Shaping a minibinder for a CheW-like protein

A proline, flanked by a leucine and a lysine in one of the target's loops, is the landmark of this site. The target is a CheW-like domain-containing protein from the TACK group of archaea, and the binder is a helical protein of 75 residues. All structures and binding outcomes here come from computed models of the pair, not from measurements.

Target sequence: MPASERQIVTFYIGNVLCGIDVHQVREVVLFRNCMKLPKAPSFIEGLMNLRGQVVLVINLAELLELHNGENISKKRETKMKNIIIVDTPGLHIGFLVDQVVGVVRVPSSDIEKAPFTSQGIITGILKLNESLIMVMDAERIIDMIKESVGEVQLSAPKA

Starting binder: QKAFRELIRIFKEIRELFQNGDEAKAKEKFEKAYEILEKLAKELGLNPEVVYVFVLMAGLSPDEIFEELEEEEEQ

Predicted structure:
């Protein structure tokens, strides 16, 4: 078996440094604007047209704030934000983040498994120098959103 | 249910209008679709936001586009 290394795209949400495996990322683009969807949940930023493809833009800060509260959601202001286009079959999804920093390569053993986590989108913690990087799984983020829509099809009144 | 199919069809039309640069028409169709969505959510006893995400993801999914194109080719 190959010695496992992971390549992690690192980015900020507020003052929190986060990461997603490079293999889950199709591309990173600058956020310019999107068509707002009125009455949508706060984590839906809107729709973006990327080279003829309609991308659903998810505001990760809002999604994480809904999940974890204040410590993750401190937002950066004034800088141009990025969208991380996720490499998924079918639906085109982008994650709005405050700033992409770059890519780091680390042994898989350097990523400590996060303990939480029947519902967690955070799968690990990477210590790099004096920083902690919260490693996320883009498929889990999408699955969490999809599970809410599965409730539409499977919901039944309970006594 | 027929109401879900109608909503998904409208959202696919909204996607096409948006792709073609017709944002004003896309927003107009969206407002009409939201009225149907809110009514459907009430009838089912569901949170409108959950129905919103379901219909949005279903309407934007390319997999369902292939099925509709196949039906049109039969004509």
């Amino acid at each position: 078996m190959p010695a496992s290394e992971r390549q992690i795209v690192t980015f900020y949400i507020g003052n929190v440094l986060c990461g997603i495996d490079v293999h889950q990322v199709r591309e990173v683009v600058l956020f310019r604007n999107c068509m707002k969807l009125p009455k949508a949940p706060s984590f839906i930023e809107g729709l973006m047209n990327l080279r003829g493809q309609v991308v659903l833009v998810i505001n990760l800060a809002e999604l994480l704030e809904l999940h974890n509260g204040e410590n993750i959601s401190k937002k950066r202001e004034t800088k141009m934000k990025n969208i991380i286009i996720v490499d998924t079959p079918g639906l085109h999804i982008g994650f709005l983040v405050d700033q992409v920093v770059g890519v780091v390569r680390v042994p898989s053993s350097d990523i400590e498994k996060a303990p939480f986590t029947s519902q967690g989108i955070i799968t690990g913690i990477l210590k790099l120098n004096e920083s902690l990087i919260m490693v996320m799984d883009a498929e889990r983020i999408i699955d969490m959103i999809k599970e809410s829509v599965g409730e539409v099809q499977l919901s039944a009144p309970k006594a | 249910q027929k109401a879900f199919r109608e909503l998904i069809r409208i959202f696919k039309e909204i996607r096409e209008l948006f792709q073609n640069g017709d944002e004003a028409k896309a927003k107009e169709k969206f407002e009409k679709a939201y009225e149907i969505l809110e009514k459907l959510a009430k009838e089912l006893g569901l949170n409108p936001e959950v129905v919103y995400v379901f219909v949005l993801m279903a309407g934007l999914s390319p997999d369902e586009i292939f099925e509709e194109l196949e039906e049109e080719e039969e004509q």

That proline is target P38. At the start, binder helix 1 lies against target residues that include L47 to N49 and V54, helix 2 follows the loop from M35 to K39, and helix 3 reaches from that loop to the target helix bearing V149 and V152. Each step makes replacements in the reference, meaning the best design so far, and is compared with it.

How does P62N change affinity for the target?

Prediction: It probably raises it. Binder P62, in the loop after helix 3, has no lasting hold on the target, whereas N62 forms a backbone-to-backbone hydrogen bond with target G90. Proline lacks an amide hydrogen and restricts the chain, so removing it may be what permits this bond. Binder F30, E31 and L60 also gain contacts. P62N enters the reference.

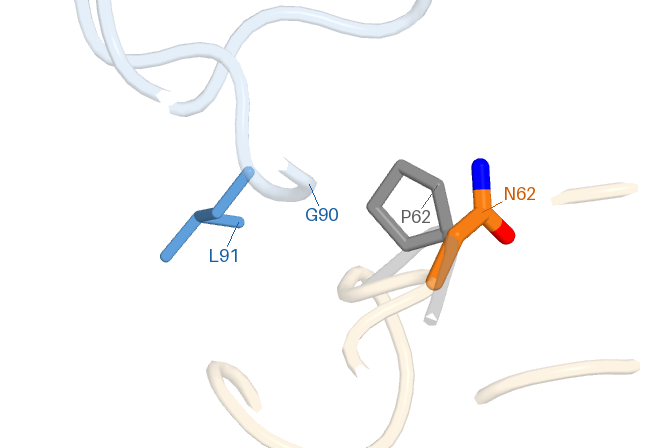
P62N near target G90 and L91, with the old side chain gray, the new one orange and target residues blue. Each close-up shows one of several predicted models, with close polar atoms joined by dashes; the text follows the consensus of the predictions, so the two can differ.

Does F30Y cost us anything in binding?

Prediction: No cost; binding holds about level. In helix 2, binder F30 touches target M35, L37, P38 and L47. Tyrosine keeps L37 and P38 and hydrogen-bonds to the P38 backbone, but binder Y52 loses its own bond there. The gains and losses may cancel, and F30 stays.

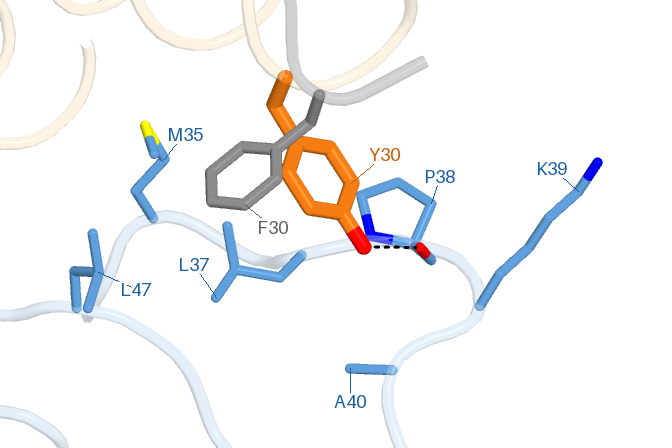
F30Y beside target M35, L37, P38 and L47.

I'm curious: does S61Q leave the target bound more firmly than the reference does?

Prediction: No, less firmly. Binder loop residue S61 only grazes target G90 and L91. Glutamine rests against L91 and H92 and hydrogen-bonds to the H92 backbone, but binder F30, E31 and L56 each lose a contact. The longer side chain may win its local bond by disturbing the wider fit. S61 stays.

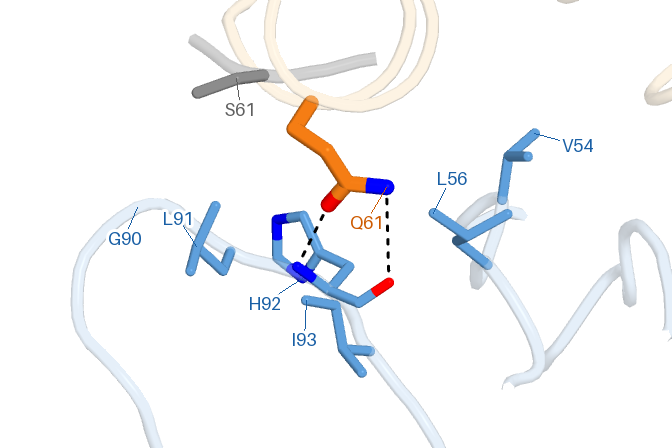
S61Q beside target G90, L91 and H92.

What's the binding outcome of Y52F?

Prediction: No meaningful shift. Binder Y52, in helix 3, lies against target K39 and A40 and hydrogen-bonds to the P38 backbone. Phenylalanine gives up that bond and settles against L37, A40 and P41, suggesting that nonpolar contact can make up for the hydroxyl. The reference keeps Y52.

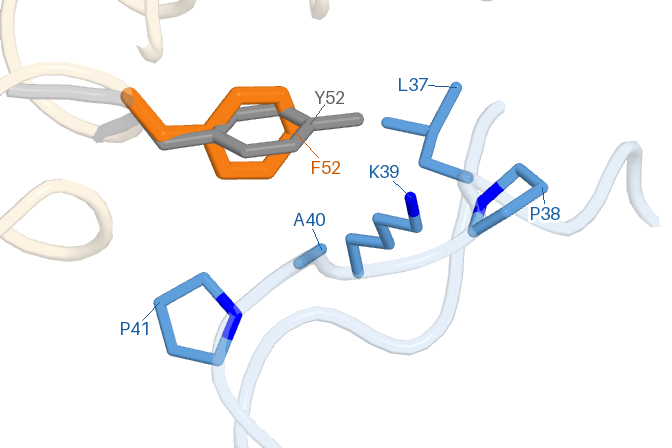
Y52F beside the target loop from L37 to P41.

What happens to binding if we go with Q1G and F30I?

Prediction: It improves greatly. Binder Q1 just brushes target A156, and glycine makes no regular contact. I30 keeps target L37 and P38 while giving up M35 and L47. A compact, branched side chain may suit this loop better than a ring, but the contacts do not explain so large a gain, and this step cannot divide the credit. Both replacements are carried forward.

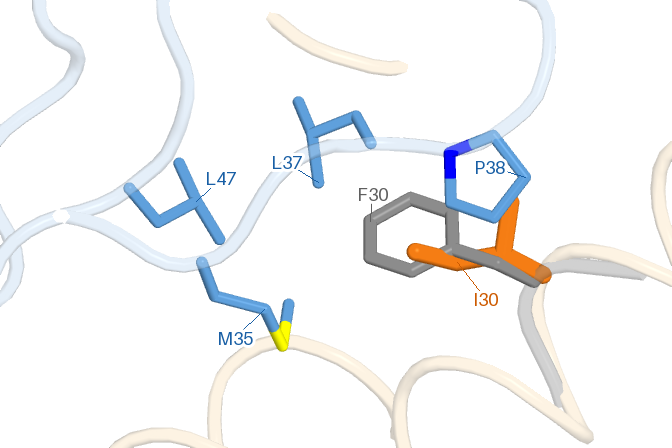
F30I beside target M35, L37, P38 and L47.

Would the L40F variant outcompete the reference for the target?

Prediction: Plausibly not; they look evenly matched. Neither leucine nor phenylalanine at this position in binder helix 2 engages the target, so the extra bulk seems to be merely tolerated. L40 stays.

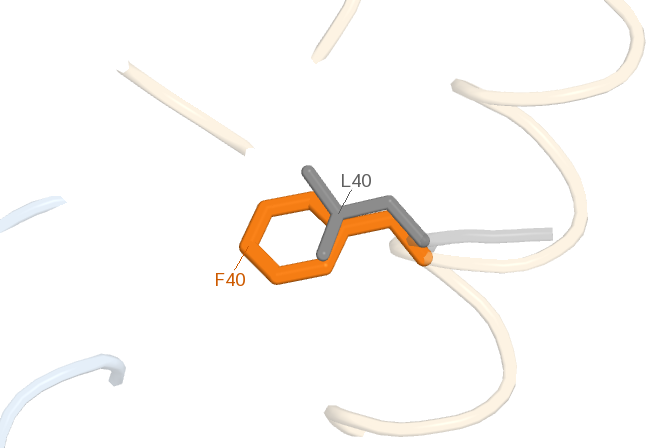
L40F, with no target residue close enough to be drawn.

How do F18V and V55A together change affinity?

Prediction: They probably lower it. Binder F18, in helix 1, spreads across target M35, L47, M48, N49 and V54. Valine retains M35, L47 and V54 and makes a backbone hydrogen bond to N49. Binder position 55, in helix 3, stays clear of the target either way, though alanine could weaken the binder's own packing. Either replacement could be responsible, and neither is kept.

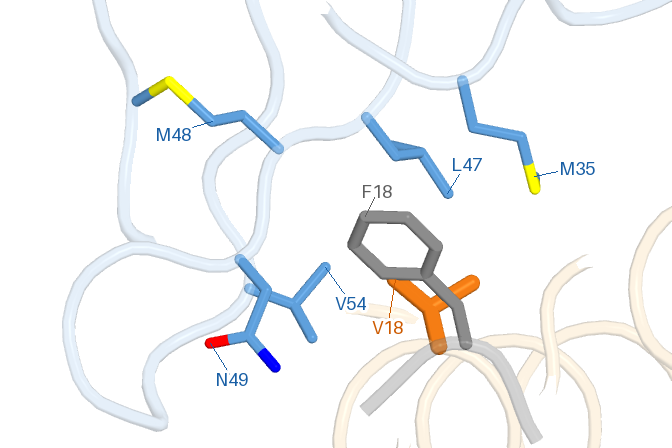
F18V beside target M35, L47 to N49 and V54.

Does pairing F18L with N62K cost us any binding?

Prediction: Yes, a great deal is lost. Like valine, binder L18 gives up the ring's packing against target M48 and N49 and makes a backbone hydrogen bond to N49. Binder Q19 also loses its bond to target G52. K62 preserves the backbone bond with target G90, so that bond cannot account for the drop. The reference stands.

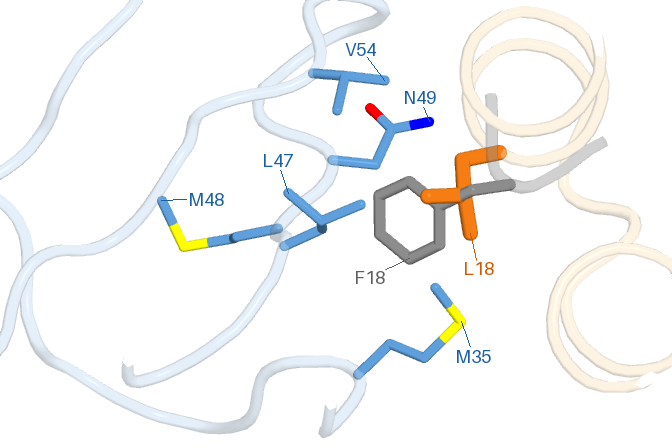
F18L, from the pair with N62K, beside target M35, L47 to N49 and V54.

Does F18L alone leave the target bound more firmly than the reference does?

Prediction: No, less firmly. Binder L18 makes the same contacts as in the previous step, and again binder Q19 lets go of target G52 and binder E31 of target P38. Leucine's shape may unsettle these other contacts. The milder loss suggests that N62K adds harm of its own, at least alongside L18. F18 stays.

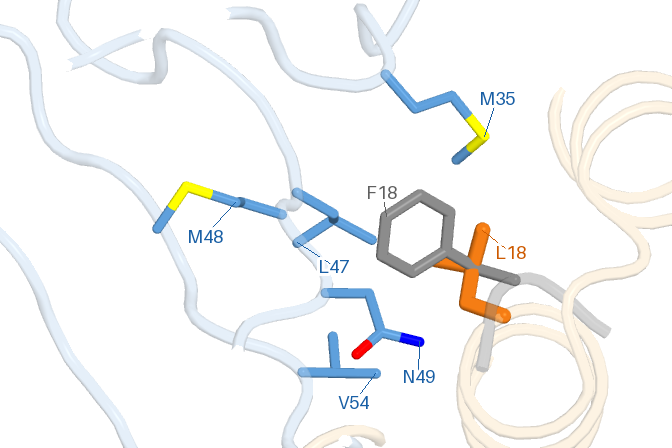
F18L alone beside target M35, L47 to N49 and V54.

What's the binding outcome of V51Y?

Prediction: A reduction. Neither valine nor tyrosine at this position in binder helix 3 keeps in touch with the target, so contacts offer no explanation. The large ring might crowd the binder's own helices. V51 stays.

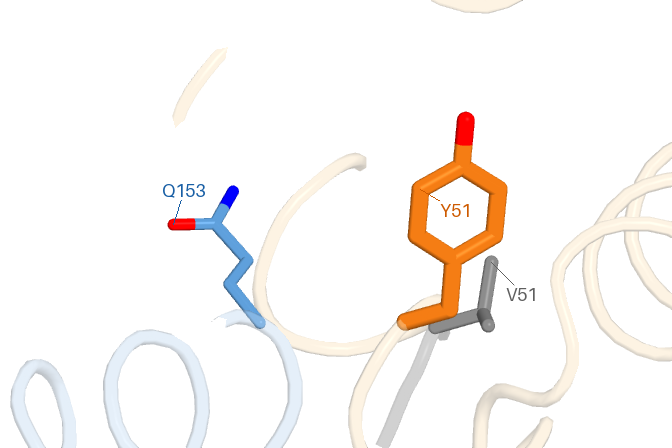
V51Y near target Q153.

What happens to binding if we go with V51S and Y52E?

Prediction: It gets much weaker, and the model cannot place the binder reliably. Binder Y52 normally fits against target P38 to A40, while V51 is out of contact. Turning two adjacent hydrophobic residues polar, one of them charged, could spoil both that fit and the support for helix 3. Their effects cannot be separated, and both are discarded.

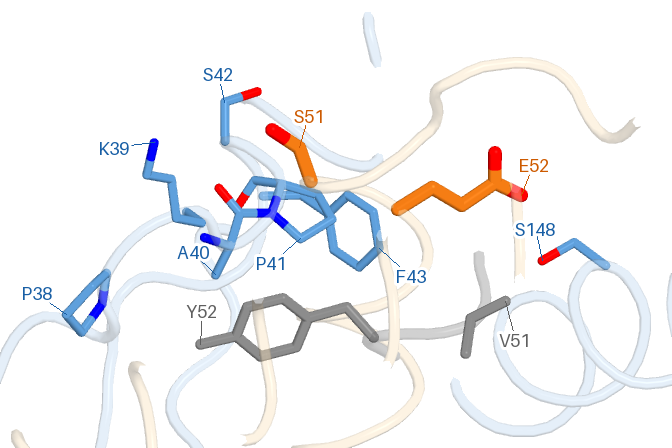
V51S and Y52E laid onto the earlier design's pose, near target P38 to F43 and S148.

Would a variant with Y52F and L60H outcompete the reference?

Prediction: No, it would plausibly lose by a wide margin, and its position on the target is uncertain. In the reference, binder L60 in helix 3 nestles against target L47 and L56, a greasy patch that should suit polar histidine poorly. Since Y52F alone is neutral in an earlier reference, L60H is the likelier cause. Neither is kept.

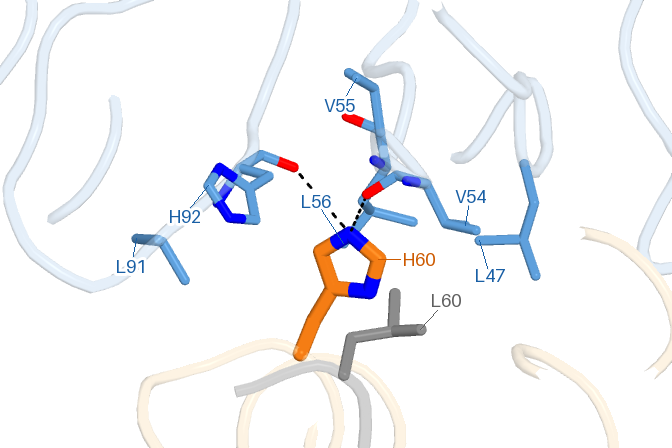
L60H near target L47, V54, L56 and L91.

How do F18L and D63N together change affinity?

Prediction: They probably lower it. Binder L18 repeats its earlier contacts, and binder Q19 loses both target G52 and V54. In the binder's loop, D63 skims target G90 while N63 does not engage it. The result resembles F18L alone, so removing this charge appears to do little. The reference stands.

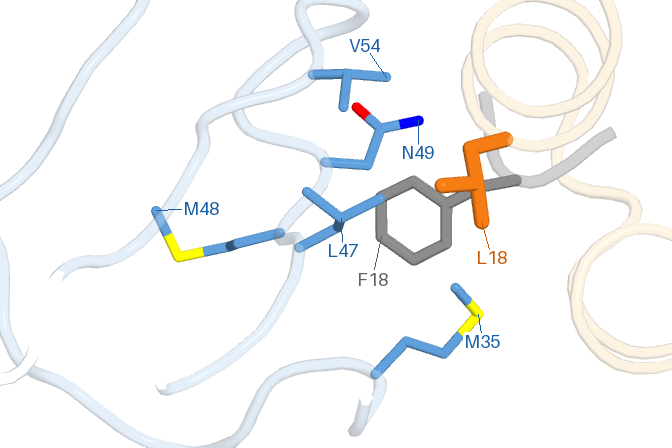
F18L, from the pair with D63N, beside target M35, L47 to N49 and V54.

Does F54A cost us anything in binding?

Prediction: No, it gains binding. Binder F54, in helix 3, leans on target V149 and Q153. Alanine fits against S148, V149 and V152 and makes a backbone hydrogen bond to S148. Binder L44 now reaches target S155 and A156, and binder V50 trades target V152 for E151. Removing the ring seems to let this target helix sit closer. F54A enters the reference.

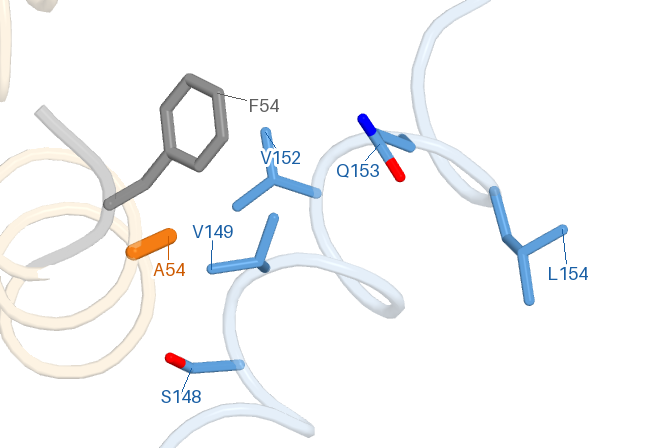
F54A beside target S148, V149, V152 and Q153.

I'd appreciate your insight: does I30Y leave the target bound more firmly than the reference does?

Prediction: No, far less firmly. Tyrosine keeps isoleucine's contacts with target L37 and P38 and adds a hydrogen bond to the P38 backbone, but binder K27 and E31 both lose hold of that proline. Given the earlier tie between tyrosine and phenylalanine, either ring seems to suit this spot less well than isoleucine. I30 stays.

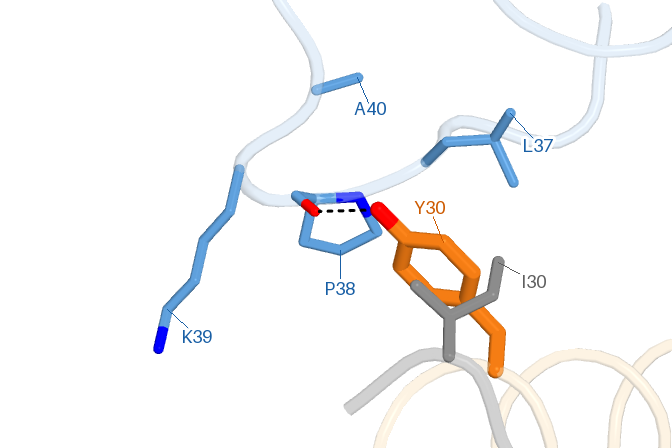
I30Y beside target L37, P38, K39 and A40.

What's the binding outcome of Q19E?

Prediction: No meaningful shift. Binder Q19, in helix 1, touches target V54 and hydrogen-bonds to the G52 backbone. Glutamate, lacking the side-chain hydrogen bond donor, keeps only V54. That bond therefore seems to matter little by itself. Q19 stays.

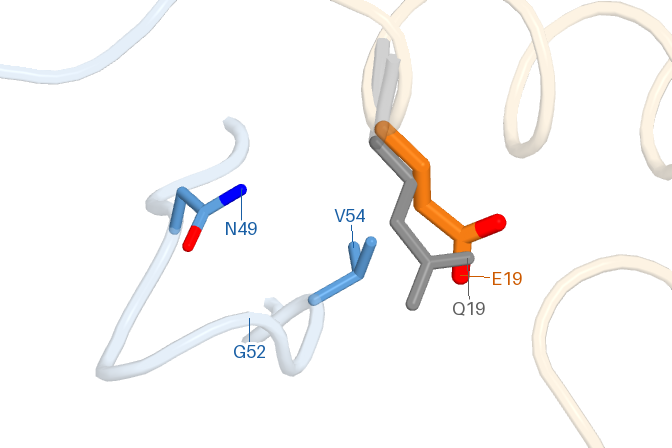
Q19E beside target N49, G52 and V54.

What happens to binding if we go with F18V alone?

Prediction: Nothing really; it is roughly unchanged. Binder V18 keeps target M35, L47 and V54 but loses M48 and N49, while binder Q19 picks up a backbone hydrogen bond to N49. Ring contacts thus seem dispensable, and smaller size cannot explain leucine's losses. V55A becomes the suspect in the earlier pair, although the reference has since changed. F18 stays.

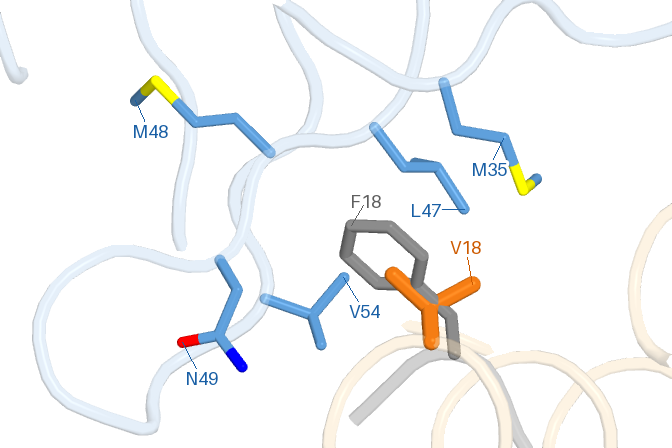
F18V alone beside target M35, L47 to N49 and V54.

The best design overall carries Q1G, F30I, F54A and P62N. It is predicted to bind far better than the starting binder, with a confidently modelled interface.

Final binder: GKAFRELIRIFKEIRELFQNGDEAKAKEKIEKAYEILEKLAKELGLNPEVVYVAVLMAGLSNDEIFEELEEEEEQ

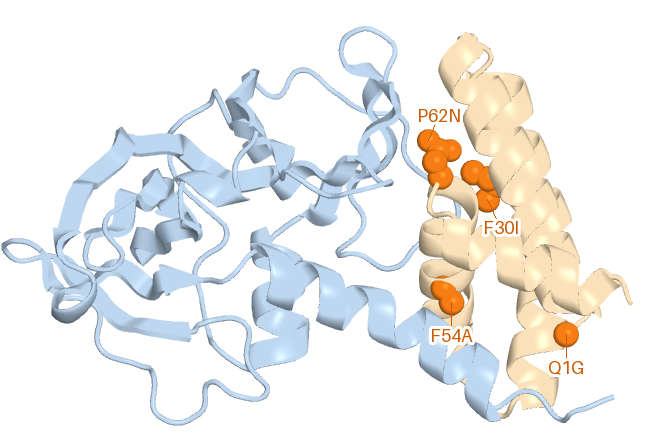
The final complex, with the target pale blue, the binder pale orange and the side chains that differ from the start as orange spheres.

For this target, the predictions favor a largely nonpolar face that fits closely. Binder position 18 takes phenylalanine or valine against target M35, L47 and V54. Position 30 favors isoleucine against target L37 and P38, and position 52 accepts tyrosine or phenylalanine along the same loop. Position 54 favors a small alanine against target S148 to V152. Leucine at binder position 60 appears to suit target L56, and asparagine at 62 allows a backbone bond to target G90. Binder V53, L56 and M57 add nonpolar contacts but remain untested.

The predictions argue against leucine at binder position 18, rings at 30 and 54, tyrosine at 51, glutamine at 61 and proline at 62. With less certainty, because they come from paired replacements, they also discourage serine at 51 with glutamate at 52, alanine at 55, histidine at 60 and lysine at 62. They give no reward to an added hydrogen bond that comes at the expense of the surrounding fit.